# Mutating a nanobody against YtxJ

The starting design is a 113-residue nanobody (VHH) modelled against the bacillithiol system protein YtxJ from Bacillaceae. All structures and effects here come from computation, and none from experiment.

Target sequence: MDAVVIQTREEFEQLSNQYQNFILFKHSLTCPISAEAKREFDLFCKETDTPVFILYVQKARDLSNEIAFLYSVKHESPQILIFKNNQVIWSDSHSNIKHDLITRQVEQTLK

Starting nanobody: QVQLQESGGGLVQAGGSLRLSCAASGNESFFSTMGWYRQAPGKEREFVAAIQWDGNTYYADSVKGRFTISRDNAKNTVYLQMNSLKPEDTAVYYCASPNLLYWGQGTQVTVSS

Folding the sequences together gives this model.
């Protein structure tokens, strides 16, 4: 499944109203660690039927920071977040973002 | 239950400063993360700043470098220090809890040119 790019608060509100379960990846365009995490996220996306979304921190900084406030999570970049029923139920960041770990967390939390 | 009370708004000339306060009462766990929003006439509410329990702060790009959020845990109070105010900062300012479960009633900030 290809990740849908979001940038605005309105786009995030629409997806959060439409989907009870979804995954958001925060990607930094200027960070080598984020480039590696993006490769792992893309591998996961090819094999998942869960809705997947991506924001680019440089282009969506206000939204990225507001999400950290709204869900009481620390902002990291790169960061992956699993949403279930309007809550973040799992997150991880930096070099911990591996496709097999994401797959296991989705199986344990969303299935 | 949690109650939030904003104060410190008022009229100020461009380039001036104000300090907003948000006093919270209720559940001890409430104060782990707090934020400020603002709404100008005819505009949608926008995120301004937040402070987390560990002291991490987040700012909207439009206020970064001019506004500082801080907290005094002994007083259960969050502050927004607003410097170098501009007419476009004119709005009602609200403090809010995560998930927007609790809001203050708001305090008016008016910046004259």
């Amino acid at each position: 499944m290809d990740a849908v790019v979001i940038q605005t608060r309105e786009e995030f509100e629409q997806l959060s109203n439409q989907y009870q379960n979804f995954i958001l990846f925060k990607h930094s365009l200027t960070c080598p660690i984020s480039a590696e995490a993006k490769r792992e996220f893309d591998l996961f996306c090819k094999e998942t039927d869960t809705p997947v979304f991506i924001l680019y921190v440089q282009k969506a900084r206000d939204l990225s920071n507001e999400i950290a406030f709204l869900y009481s999570v620390k902002h990291e970049s790169p960061q992956i977040l699993i949403f279930k029923n309007n809550q973040v139920i799992w997150s991880d960041s930096h070099s911990n973002i591996k496709h097999d770990l994401i797959t296991r967390q989705v199986e344990q939390t969303l299935k | 239950q949690v109650q939030l009370q904003e104060s410190g708004g008022g009229l100020v000339q461009a380039g001036g400063s104000l300090r907003l306060s948000c006093a919270a009462s209720g559940n001890e766990s409430f104060f782990s993360t707090m934020g400020w929003y603002r709404q100008a006439p005819g505009k949608e509410r926008e995120f301004v700043a937040a402070i987390q329990w560990d002291g991490n702060t987040y700012y909207a790009d439009s206020v970064k470098g001019r506004f500082t959020i801080s907290r005094d845990n002994a007083k259960n109070t969050v502050y927004l220090q607003m410097n170098s105010l501009k007419p476009e900062d004119t709005a009602v300012y609200y403090c809010a809890s995560p998930n927007l479960l609790y809001w203050g009633q708001g305090t008016q900030v008016t910046v004259s040119s």

Numbering is sequential along each chain, with no antibody scheme applied. The nanobody sits against a target helix carrying N65, E66, A68, F69 and L70. Binder residues T33, Y37, F47, A50 and P98 surround target F69, and binder Y37 also hydrogen-bonds to target E66. CDR2 reaches the loop after the helix, around target V73 and H75, while CDR3 meets target L70.

Each step mutates the incumbent, meaning the leading design at that point. Mutations are always in the binder.

## The CDRs along the target helix

Step 1, Y58D/L100V, gives a far poorer predicted binder than the starting design, which remains the incumbent. Binder Y58 in CDR2 lies against target N65, A68 and H75 and hydrogen-bonds to the H75 backbone, while binder L100 in CDR3 rests on target L70. The variant cannot be placed reliably, so its contacts are unknown. Both side chains shrink and one gains a charge, and either mutation could be responsible.

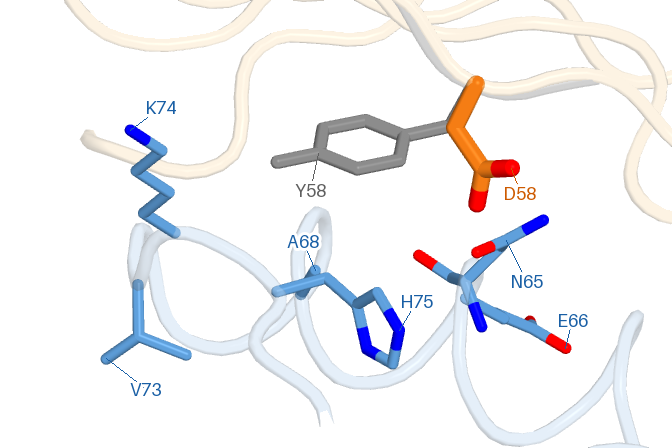
Y58D laid onto the starting pose near target N65, A68 and H75, with the old side chain gray, the new one orange and target residues blue. Throughout, dashed lines are the polar contacts of just the one model drawn; the discussion ignores those that don't recur across predictions.

Step 2 is S32P/T33A in CDR1, and predicted affinity is higher. Binder S32 has no consistent partner, whereas proline just grazes target S72. Alanine at 33 keeps the contact that threonine makes with target F69. Proline may stiffen the loop, or alanine may fit better beside the aromatic ring, but the contacts change too little to say. Both mutations enter the incumbent.

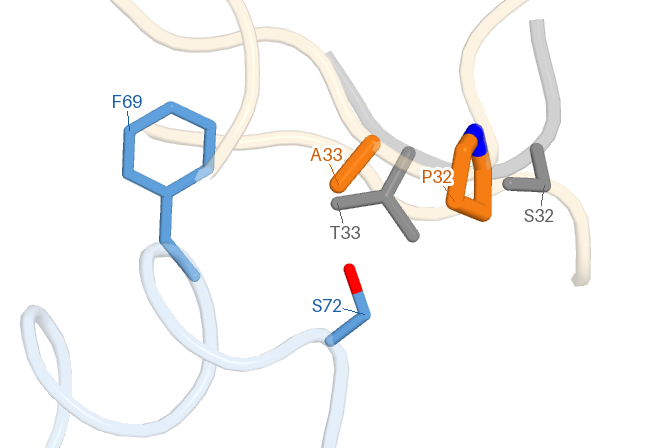
S32P/T33A with target F69 and S72.

In step 3, S97M/N99Q in CDR3 is predicted to destabilize the complex severely. In the incumbent, binder S97 only brushes target F69, and binder N99 makes a backbone-to-backbone hydrogen bond with target L70. No dependable pose emerges for the variant. The longer side chains might crowd the site or reshape this short loop, though their effects cannot be separated. The pair is dropped.

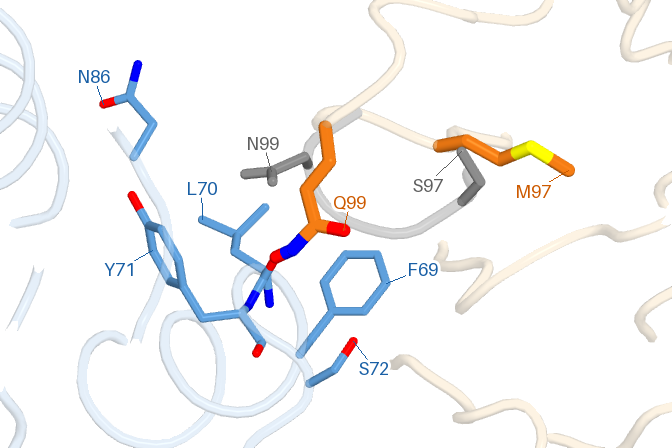
S97M/N99Q near target F69, L70, Y71 and S72.

Step 4, A50R/Y58W in CDR2, is computed to be strongly unfavorable and is also discarded. Binder A50 is a small residue directly against target F69, so arginine would bring bulk and charge to a nonpolar contact. Tryptophan at 58 enlarges the ring beside target H75 and removes the hydroxyl. Either could disrupt the fit, but the modelled arrangement is too uncertain to show how.

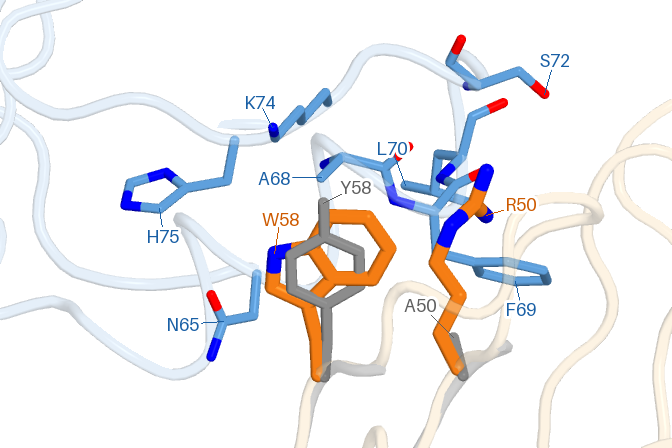
A50R/Y58W laid onto the incumbent's pose near target N65, A68, F69 and H75.

With N99Y in step 5, predicted binding is improved. The backbone hydrogen bond to target L70 survives, and the new ring adds packing against target Y71 and Q87. Tyrosine appears to cover surface that asparagine leaves unused, without disturbing the loop's backbone anchor. The incumbent now carries S32P/T33A/N99Y.

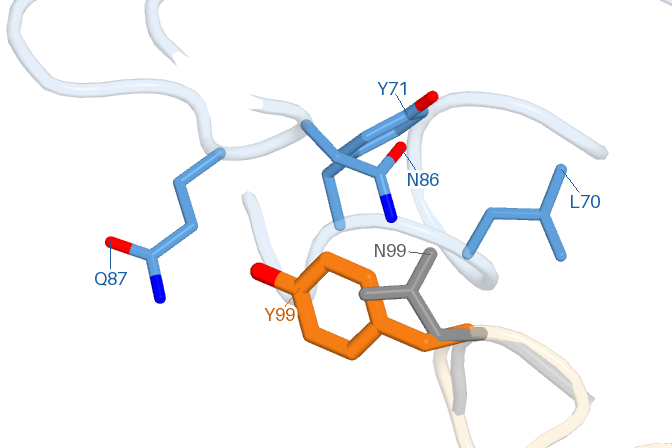
N99Y with target L70, Y71, N86 and Q87.

## CDR2 and the surface around target F69

Step 6 tries Y58E alone, and predicted affinity is much lower. Glutamate still touches target N65 but loses the packing with target A68 and H75, along with the hydrogen bond to the H75 backbone. A new contact between binder D61 and target R61 does not compensate. This single mutation suggests that the tyrosine is needed to bridge the target's helix and loop, so Y58 stays.

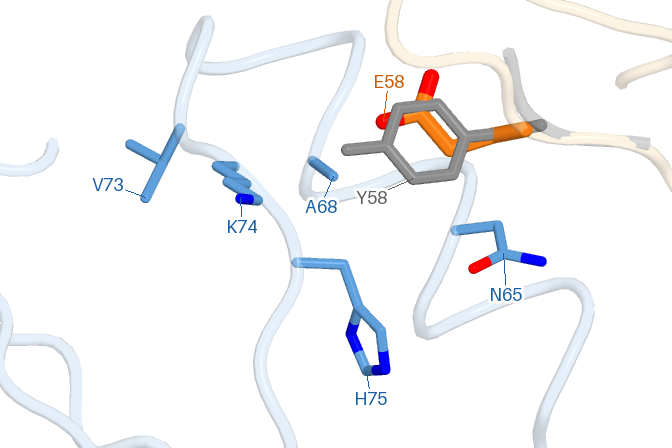
Y58E beside target N65, A68 and H75.

Y58T/Y59F, step 7, makes a much poorer predicted binder and is set aside. Threonine at 58 likewise keeps only target N65, and binder Q52 loses a hydrogen bond that it makes to the target A68 backbone in the incumbent. At binder position 59, tyrosine and phenylalanine both just skim target D62 and N65. The contacts point toward position 58, although the pair does not isolate it.

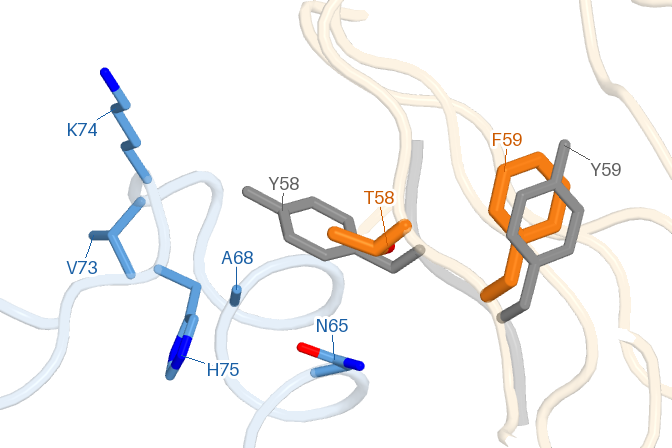
Y58T/Y59F with target N65, A68, V73 and H75.

Step 8 introduces G35D at the end of CDR1, and predicted binding is sharply reduced. Binder G35 makes only glancing contact with target F69, and the variant has no trustworthy pose. Glycine probably matters for the room it leaves: aspartate would put a charged group beside the phenyl ring, where it could be hard to solvate. The glycine is retained.

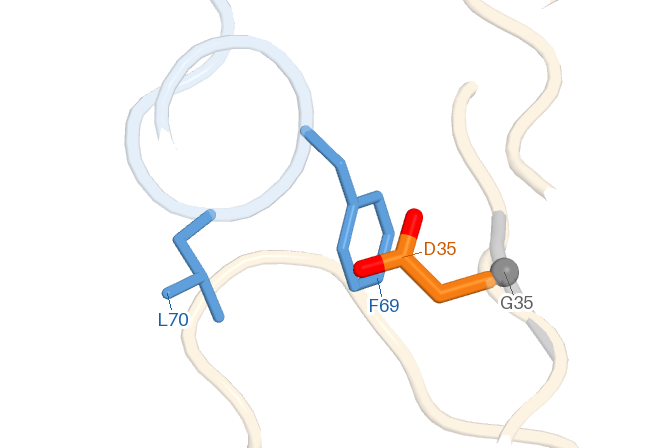
G35D laid onto the incumbent's pose near target F69 and L70.

In step 9, Y58S is computed to be highly unfavorable. Serine holds on to target N65 but gives up target A68 and H75, and binder Q52 again loses its bond to the target A68 backbone. Serine has a hydroxyl, as tyrosine does, but apparently lacks the reach and flat surface to do the same job. The incumbent is unchanged.

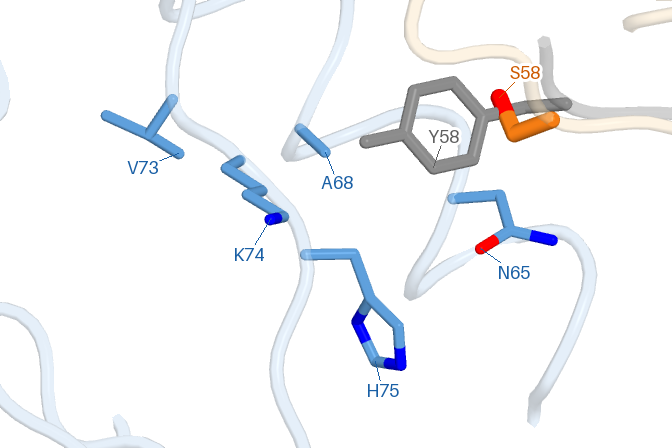
Y58S beside target N65, A68 and H75.

## Contacts from target L70 to K74

Step 10, L100I, is predicted to destabilize the complex greatly and is not kept. Leucine sits against target L70, but isoleucine finds no lasting partner. Neighboring binder Y99 also loses its backbone bond to target L70 and its contact with target Y71. Binder P98 picks up target L70 and binder D61 picks up target R61, without making up the loss. Isoleucine branches closer to the backbone than leucine, which plausibly shifts CDR3 even though the two are the same size.

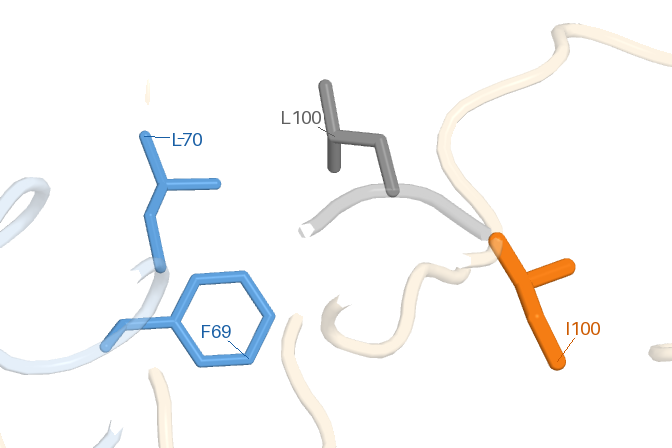
L100I near target F69 and L70.

For step 11, Q52F in CDR2, predicted affinity is higher. Glutamine hydrogen-bonds to the backbone of target A68 and V73. Phenylalanine gives up those bonds and instead lies across target A68, S72, V73 and K74, while binder D54 gains a salt bridge to target K74. Broad ring packing and the new charge pair seem to be worth more than the polar contacts they replace. Q52F joins S32P/T33A/N99Y in the incumbent.

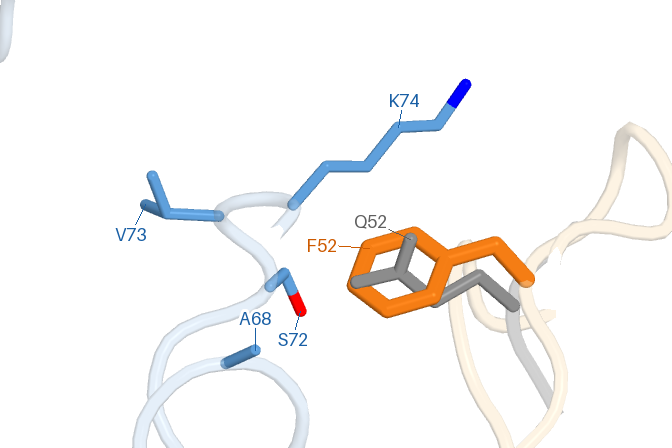
Q52F with target A68, S72, V73 and K74.

P98I in step 12 yields a far poorer predicted binder. Binder P98 presses against target F69, and with isoleucine there the complex has no convincing arrangement. Proline both restrains the backbone and offers a compact nonpolar surface, and a branched side chain probably cannot reproduce that combination. Proline stays.

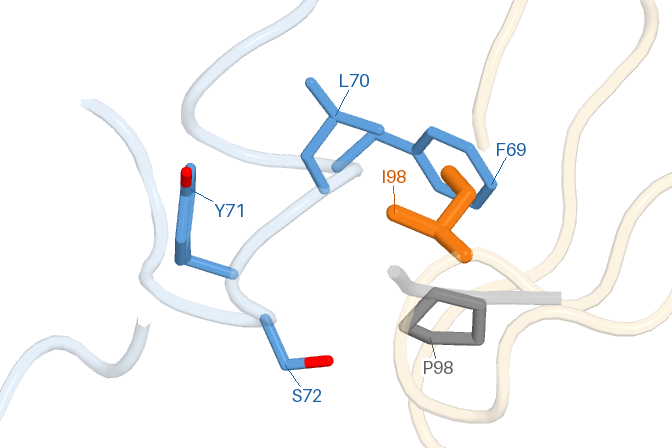
P98I laid onto the incumbent's pose near target F69, L70, Y71 and S72.

Step 13 combines Y58F/Y99D, and predicted binding is greatly reduced. Phenylalanine at 58 preserves the packing with target N65 and H75 but has no hydroxyl for the H75 backbone. Aspartate at 99 keeps the backbone bond to target L70 but loses target Y71 and Q87. With losses at both sites, the cost of the hydroxyl alone remains unknown. Neither mutation is carried forward.

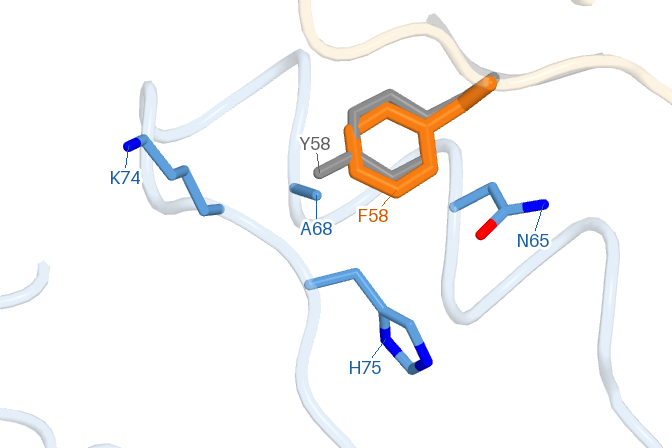
The Y58F mutation beside target N65, A68, K74 and H75.

## Around target S72 and along the helix

After step 14, P32S/L101R, predicted binding is essentially unchanged. The restored serine at 32 hydrogen-bonds to target S72, which proline only grazes. Neither leucine nor arginine at 101 in CDR3 has a steady target contact. Both positions look tolerant, although opposing effects could cancel. The incumbent stands.

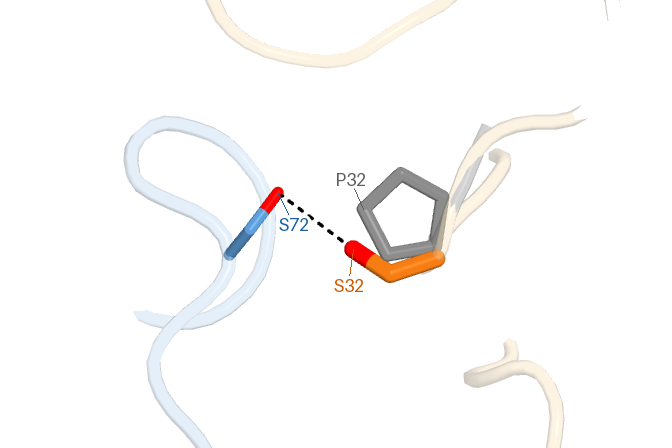
The P32S mutation next to target S72.

Step 15 is Y99Q, and predicted affinity is far lower. Glutamine contacts and hydrogen-bonds to target S72, but tyrosine's packing with target Y71 and Q87 disappears, as does the backbone bond to target L70. Binder L100 loses target L70 too. Binder F52 and A96 gain contact with target F69, and binder P98 with target L70, so the interface seems to settle differently without the ring. Y99 is kept.

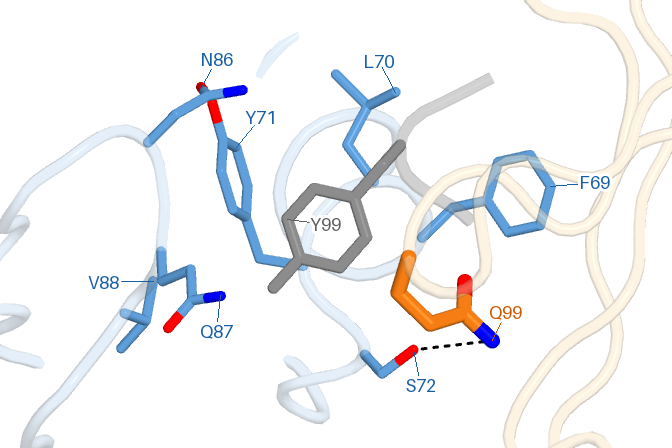
Y99Q among target L70, Y71, S72 and Q87.

Y59L in step 16 is computed to be about neutral and is not adopted. In this incumbent, the backbone of binder Y59 hydrogen-bonds to target N65, whereas leucine only skims target D62 and N65. Binder K64 also comes near the like-charged target R61. Neither change has much apparent cost, suggesting that position 59 contributes far less than its neighbor at 58.

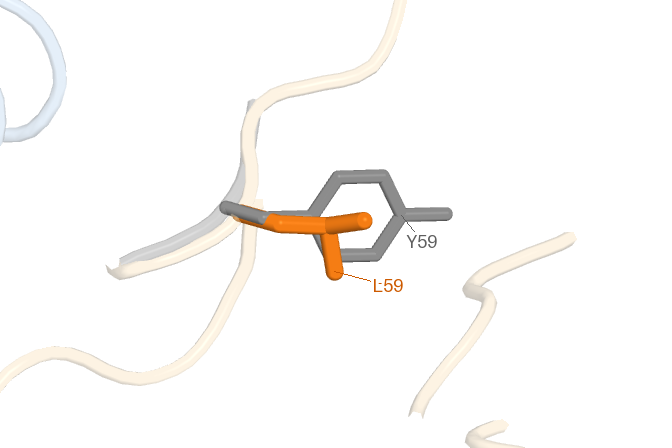
Y59L, with no target residue close enough to be drawn.

Step 17, P98A, is predicted to destabilize the complex substantially. Alanine still touches target F69, and binder F52 and A96 now do as well. However, binder Y99 loses target Y71, binder L100 loses target L70, and the backbone of binder Y59 loses its bond to target N65. Since both a smaller and a bulkier replacement fare badly, proline's role is probably to hold CDR3 in shape. The mutation is rejected.

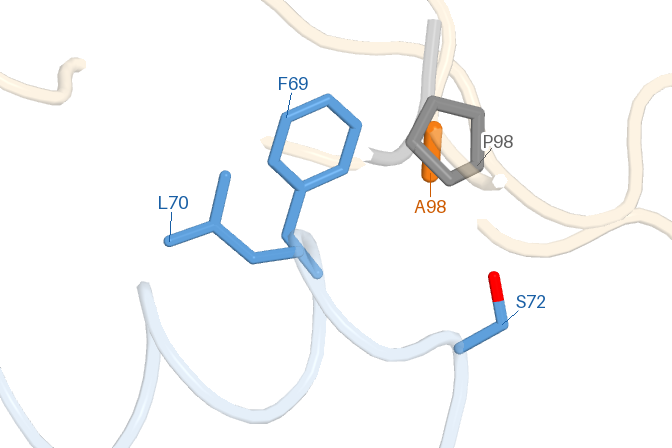
P98A near target F69, L70 and S72.

With P32L in step 18, predicted affinity is about the same, and the incumbent remains. Leucine, like proline, makes only slight contact with target S72. Together with step 14, this suggests that position 32 is permissive. It also hints that T33A matters more in step 2, though that mutation is never tested alone.

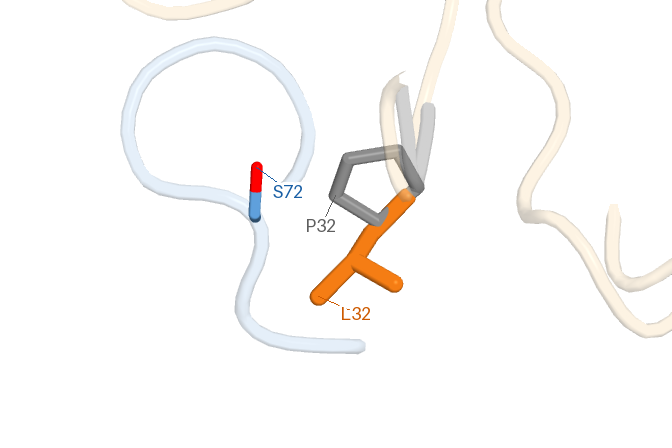
P32L next to target S72.

## The whole interface

The best design overall is the one from step 11, carrying S32P/T33A/Q52F/N99Y. It is a far better predicted binder than the starting design, and its interface is modelled with confidence.

Final nanobody: QVQLQESGGGLVQAGGSLRLSCAASGNESFFPAMGWYRQAPGKEREFVAAIFWDGNTYYADSVKGRFTISRDNAKNTVYLQMNSLKPEDTAVYYCASPYLLYWGQGTQVTVSS

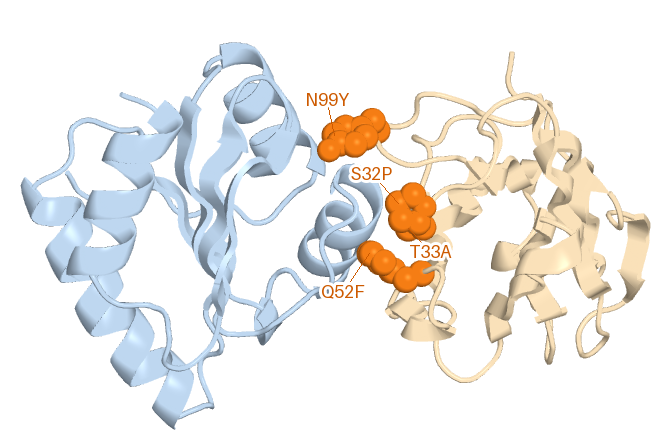
The final complex, with the target pale blue, the binder pale orange and the side chains that differ from the start shown as orange spheres.

The predictions favor a close, largely nonpolar enclosure for target F69, with small binder residues at 33, 35 and 50 and proline at 98. Framework Y37 and F47 complete that enclosure, though neither is varied here. Around it, they favor aromatic side chains on the binder: Y58 spanning target N65 and H75, F52 covering target A68 and S72 through K74, and Y99 against target Y71 and Q87. Binder D54 supplies a salt bridge to target K74, and leucine at 100 suits target L70.

The computed results argue against putting charge or bulk beside target F69, replacing binder Y58 or Y99 with smaller polar or acidic residues, and disturbing CDR3 at P98 or L100, even with a swap as mild as isoleucine for leucine. Binder positions 32, 59 and 101 appear to leave the most freedom.